Replacements in an Antibody Fv Against a Cyanobacterial Nucleotidyl Transferase Domain Protein

The target is the polymerase nucleotidyl transferase domain-containing protein from Cyanobacteriota. Every structure here is a computed model, and every change in binding is predicted, not measured.

Target sequence: MQNTPKRECRSTTCCSHGHLSTRQYASTKAMITEKQIHRLCQAIDQQFKPEKIILFGSYAYGSPRADSDVDLLIVIPHKIRNTEMAMAIWRAIQPNFPVDLIVRSPSELVWRYQEYDPLIRTAVDQGTVLYS

Starting design, and the first working design, with each chain numbered straight through from 1: VH: QVQLQQSDAELVKPGASVKISCKASGYTSTDFAMHWVKQKPEQGLEWIGYIDTEDDSIKYNEKFKGKATLTADKSSSTAYMQLNSLTSEDSAVYFCKMYELDYWGQGTTLTVSS VL: DIVMTQSQKFMSTSLGNRVSVTCKASQNIYRLVAWFQQKPGQSPKTLIYSANYRFSGVPDRFTGSGSGTDFTLTINNVQSEDLAEYFCQQDYNIRLTFGGGTKLEIK

Computed backbone of the complex, before any changes:
């Protein structure tokens, strides 16, 4: 039995579904594939070791269009500004497709969920955990 | 680097009110979030409340509702705490603490003396 | 409310020794604890967050451990500048609660 554990994706939704073709639009505006999202999450996991990556927004539970961004919630311990951490991840990874990186510490994720933050509630309750 | 500068120590009489300020510098965002904490030498640290200018949320420790009022001015990057109807139990050092960055102000000593 | 308990109010040690400060939460807070140092007349300074992450500029002789309800701050190779009070704080919800503090004396 082949025994290399797959560490690239921790969500069955990330690995098991979707149309694999991205070529439904002319030239530069193709839909983002699950494979592209998976590779991005793998790169983030390798360099930053987040506690969790959650896919949310239209690619998780809506109807994405060709100009839709991929929305990722990155749960990672840190004590700098959330936007500074997001920028650090962006610069290190250099995504080649439209991505919104939202960063929250584990503490902020937990208490914002308890306080019914709409973004956090929707992402946690309806999003897809890609890494954990 | 981010610094939090609090207003000077206050000596006041019972029944008065005081407004303590906490100004953030070295902070480039128009939004900030601030905790306020009370410290008495023999009673440790008590959380008073929290204000976030991004979503305009304010939370209070139930013990301090009616005693403390939190406000903020985005344009000056300053948070304020007003303490009303002061008694000797309000004598303490009061700290502001930035939420995300874990920076603390230097503290403002309040003495309520008859 | 989440009660944070530091059962030792005072501890005494010698330079170079290892000392451990403990903190117990009244409920599971996972790893969501922070540790602070406060010297007389100064504001608190963050040492540890998320149970074992060192804040920027904190010497590596300070380490944190634990999860669930039981947490420990360990100071290895105690130095004279470590004379301070140490307290824990839960990071589980926005309503912060703090341990009562542990004063470290150095003989």
């Amino acid at each position: 039995m082949q025994n290399t554990p797959k560490r690239e994706c921790r969500s069955t939704t990330c690995c098991s579904h979707g149309h694999l073709s991205t070529r439904q639009y002319a030239s530069t505006k193709a839909m983002i594939t699950e494979k592209q999202i998976h590779r991005l999450c793998q790169a983030i996991d390798q360099q930053f070791k987040p506690e969790k990556i959650i896919l949310f927004g239209s690619y998780a539970y809506g109807s994405p269009r060709a100009d839709s961004d991929v929305d990722l919630l990155i749960v990672i311990p840190h004590k700098i500004r959330n936007t500074e951490m997001a920028m650090a991840i962006w610069r290190a990874i250099q995504p080649n497709f439209p991505v919104d990186l939202i960063v929250r510490s584990p503490s902020e994720l937990v208490w914002r969920y308890q306080e019914y933050d709409p973004l956090i509630r929707t992402a946690v309750d309806q999003g897809t955990v890609l890494y954990s | 680097q981010v610094q939090l500068q609090q207003s000077d120590a206050e000596l006041v009489k019972p029944g008065a009110s005081v407004k303590i300020s906490c100004k953030a510098s070295g902070y480039t965002s128009t939004d900030f979030a601030m905790h306020w904490v009370k410290q008495k030498p023999e009673q440790g640290l008590e959380w008073i409340g929290y204000i976030d200018t991004e979503d305009d949320s304010i939370k209070y420790n139930e013990k301090f509702k009616g005693k403390a009022t939190l406000t903020a001015d985005k344009s000056s990057s300053t948070a304020y705490m007003q303490l009303n109807s002061l008694t000797s139990e309000d004598s303490a050092v009061y700290f502001c603490k930035m939420y995300e960055l874990d920076y603390w102000g230097q503290g403002t000593t309040l003495t309520v003396s008859s | 409310d989440i009660v944070m308990t530091q059962s030792q109010k005072f501890m005494s040690t010698s330079l170079g020794n290892r000392v451990s400060v403990t903190c117990k939460a009244s409920q599971n807070i996972y790893r969501l604890v922070a540790w602070f140092q406060q010297k007389p007349g100064q504001s608190p300074k963050t040492l540890i967050y998320s149970a074992n992450y060192r804040f920027s500029g904190v010497p590596d002789r300070f380490t944190g451990s634990g999860s669930g309800t039981d947490f420990t701050l360990t100071i290895n190779n105690v130095q004279s500048e470590d004379l301070a009070e140490y307290f824990c704080q839960q990071d589980y919800n926005i309503r912060l609660t703090f341990g009562g503090g542990t004063k470290l004396e150095i003989k």

Step 1. Problem: Two heavy-chain replacements come together, Y to F at position 50 in CDR-H2 and Y to D at position 99 in CDR-H3. Heavy-chain Y50 only grazes target W111. Heavy-chain Y99 lies against target E108 and W111 and hydrogen-bonds to W111. Does this pair strengthen the binding of the binder to the target? Solution: No, binding is predicted to get much weaker, so the working design stays as it is. The model finds no reliable placement for either new side chain. A likely reason is that D99 offers a small negative charge where an aromatic ring had met W111, and E108 is negative too. The pair cannot be separated.

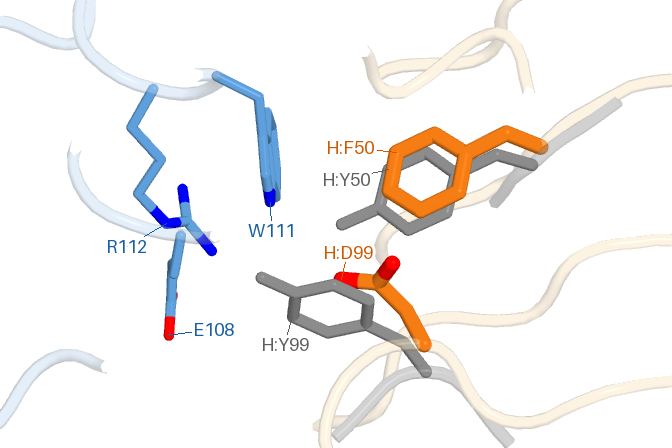
Heavy-chain Y to D at position 99 and Y to F at position 50, laid onto the earlier pose near target E108, W111 and R112; old side chains are gray, new ones orange and target residues blue. Dashes in these pictures mark polar contacts in a single prediction; the discussion ignores those that don't recur across predictions.

Step 2. Problem: Two light-chain replacements are made, Y to R at position 30 in CDR-L1 and D to E at position 91 in CDR-L3. Light-chain Y30 has no steady contact with the target, while the backbone of D91 hydrogen-bonds to target S107. Predict the consequence of this pair for target engagement. Solution: Probably stronger engagement, and both replacements join the working design. R30 just reaches target V110. E91 keeps the backbone hydrogen bond to S107 and adds a salt bridge with target K79, perhaps because its side chain is longer than that of D. How much each replacement contributes is unknown.

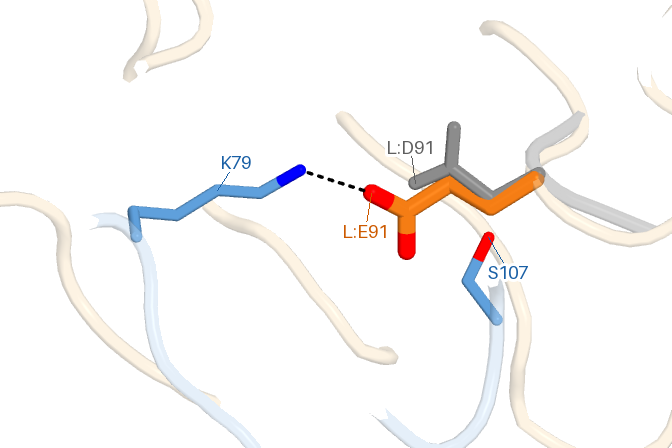
Light-chain D to E at position 91, with target K79 and S107.

Step 3. Problem: Heavy-chain E to D at position 100, in CDR-H3, is tried alone. E100 makes only slight contact with target K79, I80, R81 and N82. Would it be possible for you to tell me how binding shifts, if at all, with this variant of the binder? Solution: It shifts downward, and by a large margin in the prediction; E100 remains. The binder settles differently on the target. D100 forms a salt bridge with target R112 but comes near target D117, which has the same charge, and light-chain R31 loses its salt bridge with target E51. The new attraction apparently does not pay for these costs.

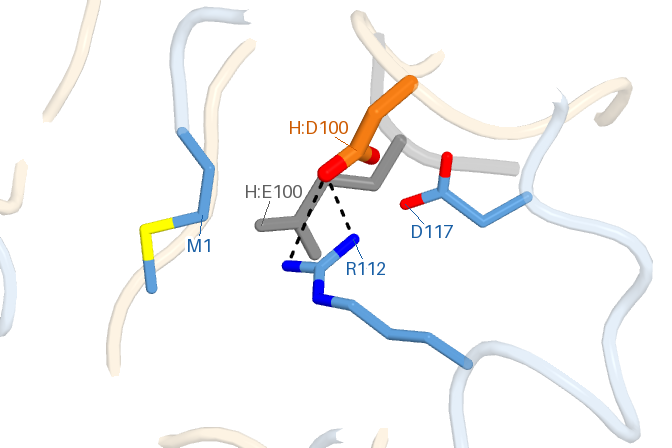
Heavy-chain E to D at position 100, the old binder laid onto the new pose, with target M1, R112 and D117.

Step 4. Problem: Light-chain L to F at position 32 in CDR-L1 is combined with light-chain S to D at position 50 in CDR-L2. L32 nestles against target P106, S107 and V110, and S50 sits against target P77. Does this pair strengthen the binding of the binder to the target? Solution: No, the prediction is much weaker binding, and neither replacement is kept. Neither new side chain has a dependable position in the model. F is bulkier than L, and D brings charge to a proline surface, so either could be at fault.

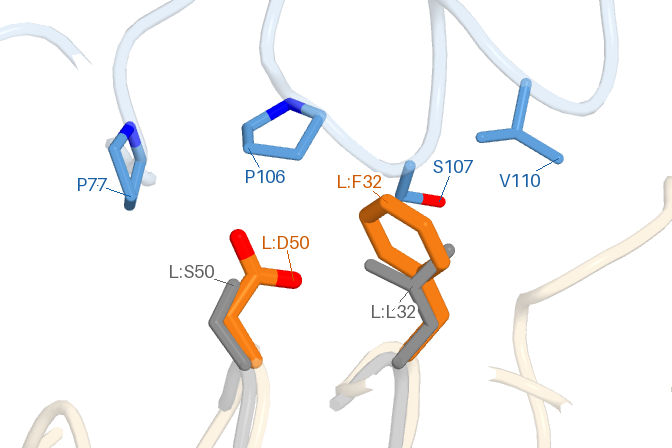
Light-chain L to F at position 32 and S to D at position 50, laid onto the earlier pose, with target P77, P106, S107 and V110.

Step 5. Problem: Two CDR-L3 replacements go into the light chain, E to D at position 91 and Y to M at position 92. E91 holds the salt bridge with target K79 and the backbone hydrogen bond to S107. Y92 rests on target V110, and its backbone hydrogen-bonds to target Q114. Predict the consequence of this pair for target engagement. Solution: Probably far weaker engagement, so E91 and Y92 stay. D91 keeps the hydrogen bond to S107 but loses the salt bridge, consistent with its shorter side chain. M92 still touches V110, without the bond to Q114. The two effects are not separated.

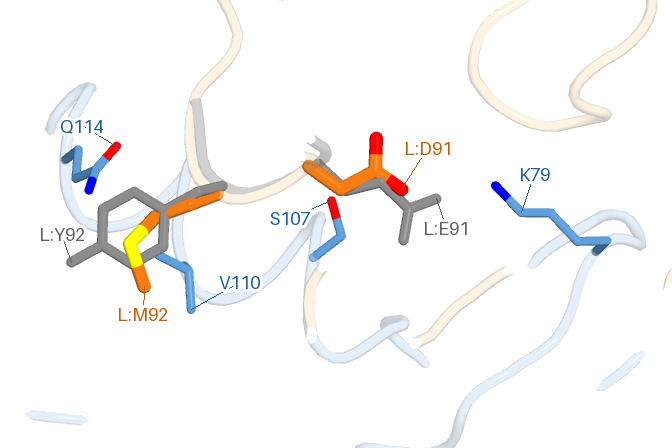
Light-chain Y to M at position 92 and E to D at position 91, with target K79, S107, V110 and Q114.

Step 6. Problem: Heavy-chain Y to N at position 99, in CDR-H3, is paired with light-chain Y to D at position 53, in CDR-L2. Y99 contacts target E108 and W111 and hydrogen-bonds to W111; Y53 lies on target P77. Would it be possible for you to tell me how binding shifts, if at all, with this variant? Solution: It is predicted to shift sharply downward, and the working design is unchanged. Both new residues lack a trustworthy placement. Each replacement trades an aromatic ring for a small polar or charged group, which probably suits W111 and P77 less well.

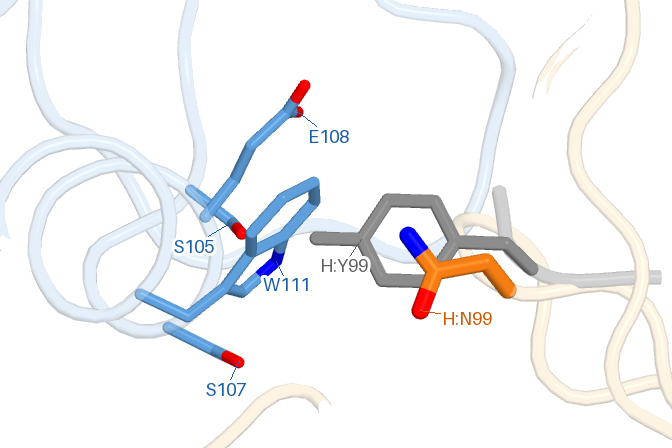
Heavy-chain Y to N at position 99, laid onto the earlier pose, with target S105, S107, E108 and W111.

Step 7. Problem: Heavy-chain T to D at position 28, in CDR-H1, joins light-chain S to L at position 50, in CDR-L2. T28 hydrogen-bonds to target R81, and S50 touches target P77. Does this pair strengthen the binding of the binder to the target? Solution: No, binding is expected to be much weaker, and both old residues remain. Locally the contacts look richer: D28 forms a salt bridge with R81, and L50 reaches P77 and P106. Yet the whole pose moves. Light-chain R31 loses its salt bridge with E51, Y49 its contact with P77, and E91 its hydrogen bond to S107, while heavy-chain E100 nears the like-charged E108. The larger L50 may force the move, but the pair leaves that open.

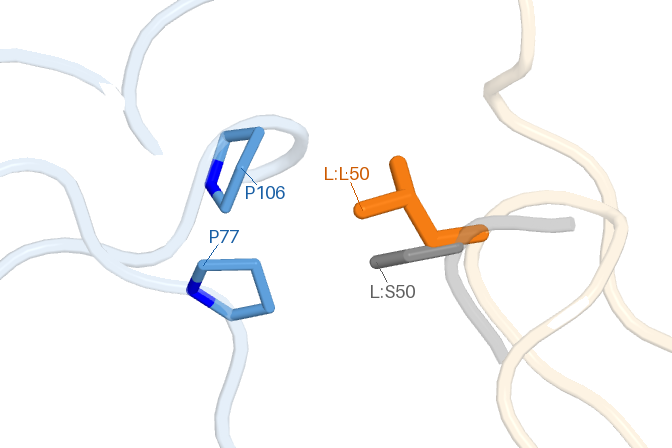
Light-chain S to L at position 50, with target P77 and P106.

Step 8. Problem: Heavy-chain S to N at position 29, in CDR-H1, accompanies light-chain E to F at position 91, in CDR-L3. S29 lightly touches target R81. E91 has its salt bridge with target K79 and its backbone bond to S107. Predict the consequence of this pair for target engagement. Solution: Probably much weaker engagement, and the pair is dropped. Neither N29 nor F91 is placed with confidence. F carries no charge to pair with K79, a plausible though unisolated cause.

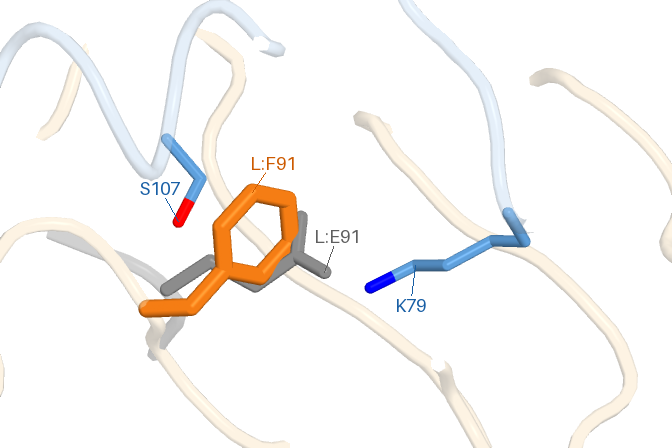
Light-chain E to F at position 91, laid onto the earlier pose, with target K79 and S107.

Step 9. Problem: Heavy-chain S to D at position 29, in CDR-H1, is made with light-chain F to E at position 55, in CDR-L2. S29 lightly touches target R81, and F55 lies against target K79. Would it be possible for you to tell me how binding shifts, if at all, with this variant? Solution: It shifts downward in the prediction, so S29 and F55 are retained. D29 gains a salt bridge with R81, but E55 merely brushes K79 despite their opposite charges. Losing the aromatic contact may outweigh the gain, though the two are not tested apart.

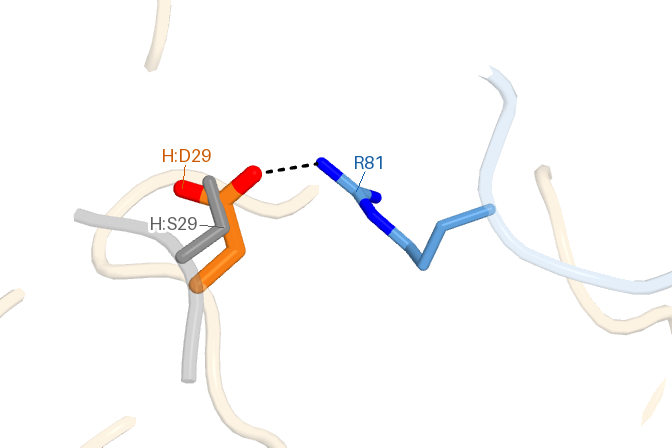
Heavy-chain S to D at position 29, with target R81.

Step 10. Problem: Heavy-chain E to Q at position 100, in CDR-H3, is combined with light-chain Y to Q at position 49, a framework residue. E100 makes slight contact with target K79, I80, R81 and N82; Y49 lies across target P77, H78 and K79. Does this pair strengthen the binding of the binder to the target? Solution: No, the model expects much weaker binding, and the working design stands. Neither Q settles into a reliable position. The loss of the ring at position 49 is a reasonable suspect, since Q cannot offer the same aromatic surface.

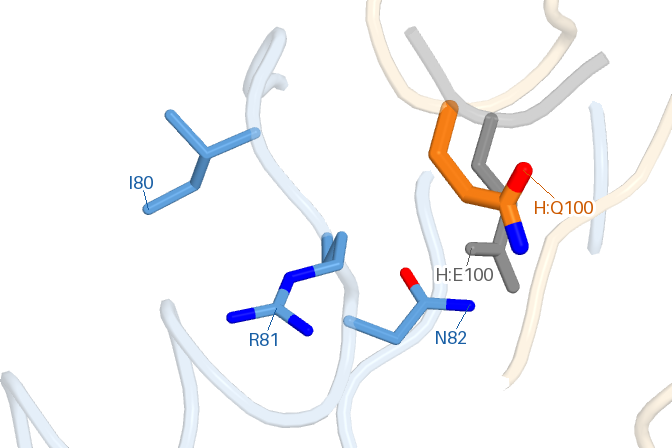
Heavy-chain E to Q at position 100, with target I80, R81 and N82.

Step 11. Problem: Light-chain L to R at position 32, in CDR-L1, is a single replacement. L32 fits against target P106, S107 and V110. Predict the consequence for target engagement. Solution: Probably far weaker engagement; L32 stays. R32 has no well-defined placement. With nothing else changed, the loss belongs to this replacement, and a likely reason is that a long, charged side chain is a poor substitute for a greasy one beside P106 and V110.

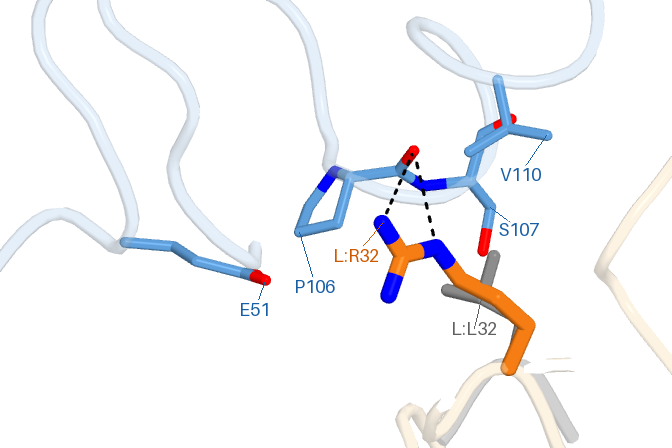
Light-chain L to R at position 32, with target E51, P106, S107 and V110.

Step 12. Problem: Two light-chain replacements arrive together, Y to I at position 53 in CDR-L2 and I to T at position 94 in CDR-L3. Y53 covers target P77, and I94 covers target W111. Would it be possible for you to tell me how binding shifts, if at all, with this variant? Solution: It shifts downward, by prediction, and neither is carried forward. I53 and T94 still touch the same target residues. Light-chain R30 gains a salt bridge with E51 and Y92 a hydrogen bond to Q114, but heavy-chain D52 loses its salt bridge with R112. Both new side chains are smaller, which may thin the contact.

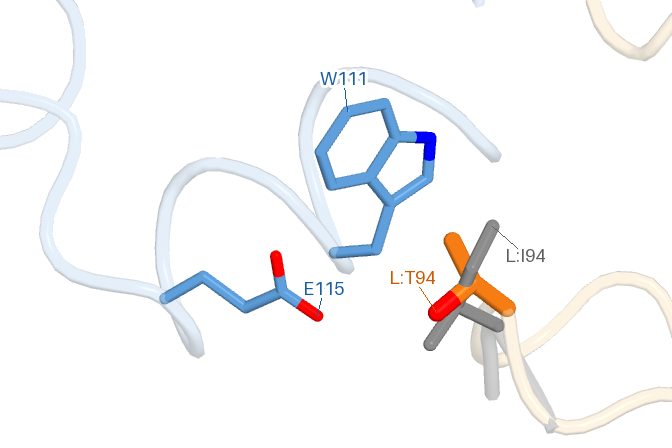
Light-chain I to T at position 94, the old binder laid onto the new pose, with target W111 and E115.

Step 13. Problem: Heavy-chain Y to F at position 99 is made with light-chain E to D at position 91, one in each chain's third CDR. Y99 touches target E108 and W111 and hydrogen-bonds to W111. E91 pairs with target K79, and its backbone bonds to S107. Does this pair strengthen the binding of the binder to the target? Solution: No, binding is predicted to get weaker, so Y99 and E91 remain. F99 keeps the ring contacts but not the hydrogen bond, as expected without a hydroxyl. D91 keeps the bond to S107 but not the salt bridge. Heavy-chain E100 also draws near the like-charged E108.

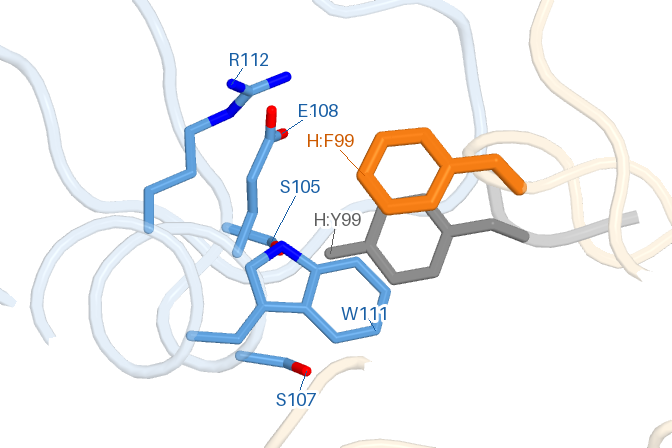
Heavy-chain Y to F at position 99, with target S105, S107, E108, W111 and R112.

Step 14. Problem: Heavy-chain E to Y at position 100, in CDR-H3, joins light-chain L to K at position 32, in CDR-L1. E100 has only slight contacts with target K79, I80, R81 and N82, while L32 sits against P106, S107 and V110. Predict the consequence of this pair for target engagement. Solution: Probably much weaker engagement, and the pair is set aside. Neither residue is confidently placed. K32 puts a charge on the greasy patch again, which probably hurts; what Y100 does by itself is unclear.

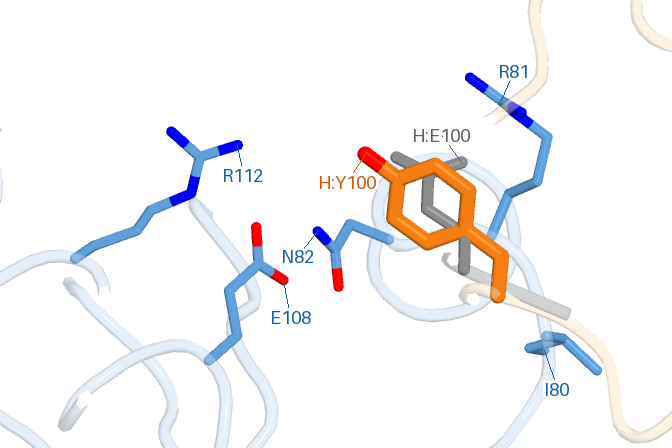
Heavy-chain E to Y at position 100, with target I80, R81, N82, E108 and R112.

Step 15. Problem: Heavy-chain Y to R at position 50, in CDR-H2, is combined with light-chain Y to I at framework position 49. Y50 grazes target W111; Y49 spans target P77, H78 and K79. Would it be possible for you to tell me how binding shifts, if at all, with this variant? Solution: It is predicted to shift downward, and both tyrosines stay. R50 still only grazes W111, and I49 touches K79 alone, fitting its smaller, non-aromatic side chain. Elsewhere, heavy-chain D52 swaps its salt bridge with R112 for one with R81, E54 also pairs with R81, and S29 hydrogen-bonds to E84. Y99, however, loses its contact with E108 and its hydrogen bond to W111.

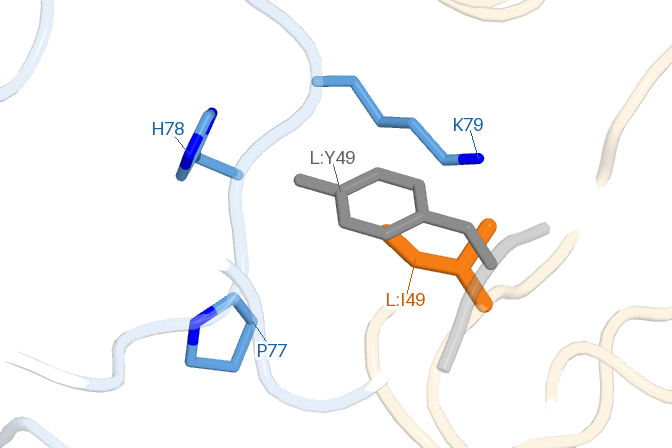
Light-chain Y to I at position 49, with target P77, H78 and K79.

Step 16. Problem: Heavy-chain E to P at position 100 is paired with light-chain Y to F at position 92, both in third CDRs. E100 lightly touches target K79, I80, R81 and N82. Y92 rests on target V110, with a backbone hydrogen bond to Q114. Does this pair strengthen the binding of the binder to the target? Solution: Yes, it is predicted to strengthen binding, and both replacements join the working design. P100 lightly touches K79 and I80, and F92 keeps V110 but loses the bond to Q114. Heavy-chain S29 gains contact with R81, while Y99 loses E108 and L101 loses R81. These contacts do not explain the improvement.

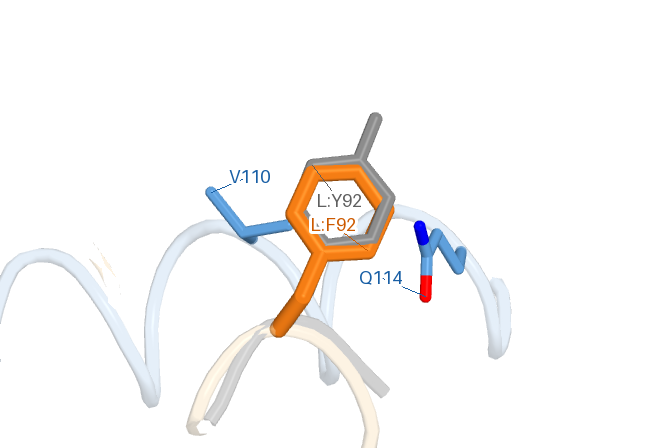
Light-chain Y to F at position 92, with target V110 and Q114.

Step 17. Problem: Light-chain Y to W at framework position 49 is tried alone. Y49 lies across target P77, H78 and K79. Predict the consequence for target engagement. Solution: Probably stronger engagement, and W49 is carried forward. It covers the same three target residues, although light-chain S50 lets go of P77 and F55 of K79. The larger aromatic surface of W may more than compensate.

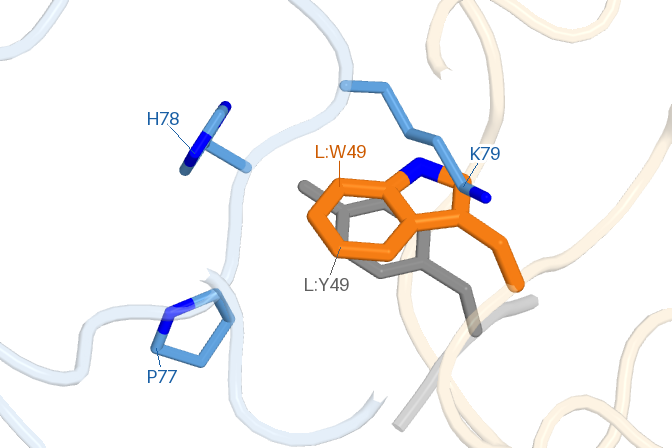
Light-chain Y to W at position 49, with target P77, H78 and K79.

The last working design is the best overall, and its predicted binding is far stronger than that of the starting design. It carries heavy-chain E100P and light-chain Y30R, Y49W, D91E and Y92F.

Final design: VH: QVQLQQSDAELVKPGASVKISCKASGYTSTDFAMHWVKQKPEQGLEWIGYIDTEDDSIKYNEKFKGKATLTADKSSSTAYMQLNSLTSEDSAVYFCKMYPLDYWGQGTTLTVSS VL: DIVMTQSQKFMSTSLGNRVSVTCKASQNIRRLVAWFQQKPGQSPKTLIWSANYRFSGVPDRFTGSGSGTDFTLTINNVQSEDLAEYFCQQEFNIRLTFGGGTKLEIK

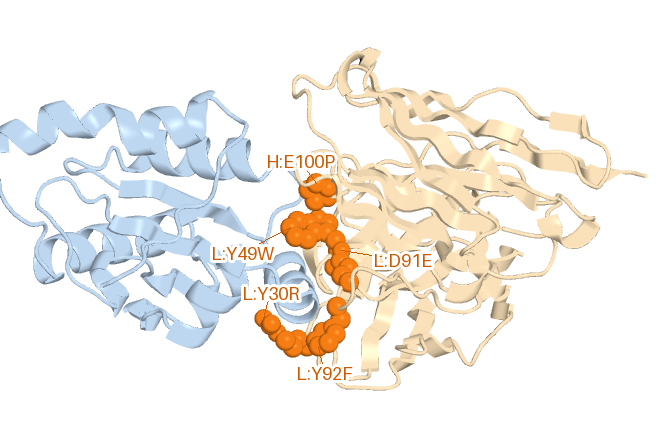
The whole final complex, with the target pale blue, the binder pale orange and the side chains that differ from the start shown as orange spheres.

What does this target want from a binder? The predictions favor a greasy, uncharged residue at light-chain 32, against P106, S107 and V110. L is best there: R fails alone, and F and K fail in pairs. At light-chain 49, facing P77, H78 and K79, they favor a broad aromatic. W improves on Y by itself, while Q and I both appear in weaker pairs.

Light-chain 91 seems to want an acid long enough to reach K79. E arrives in a favorable pair, and every pair that removes it is weaker. Heavy-chain 99 appears to need Y, for both its ring and its hydrogen bond to W111; D, N and F all fall short, though always with a partner. Light-chain 92 accepts F on V110 in a favorable pair, whereas M appears in a poor one.

Heavy-chain 100 is harder to read. D is harmful alone, Q and Y sit in poor pairs, and P sits in a good one. Light-chain 50 and 53, near P77, are best left as S and Y on present evidence. In the final model, heavy-chain D52 and D55 pair with R112, K59 with E115 and D102 with K79, and light-chain R30 pairs with E51; these charges look worth keeping, though only R30 comes from a replacement tested here.

The predictions advise against charge on the greasy patch at light-chain 32 and against giving up aromatic surface over P77 and W111. They also caution against chasing a single new salt bridge: heavy-chain D28, D29 and D100 each gain one, yet each belongs to a variant predicted to bind less well.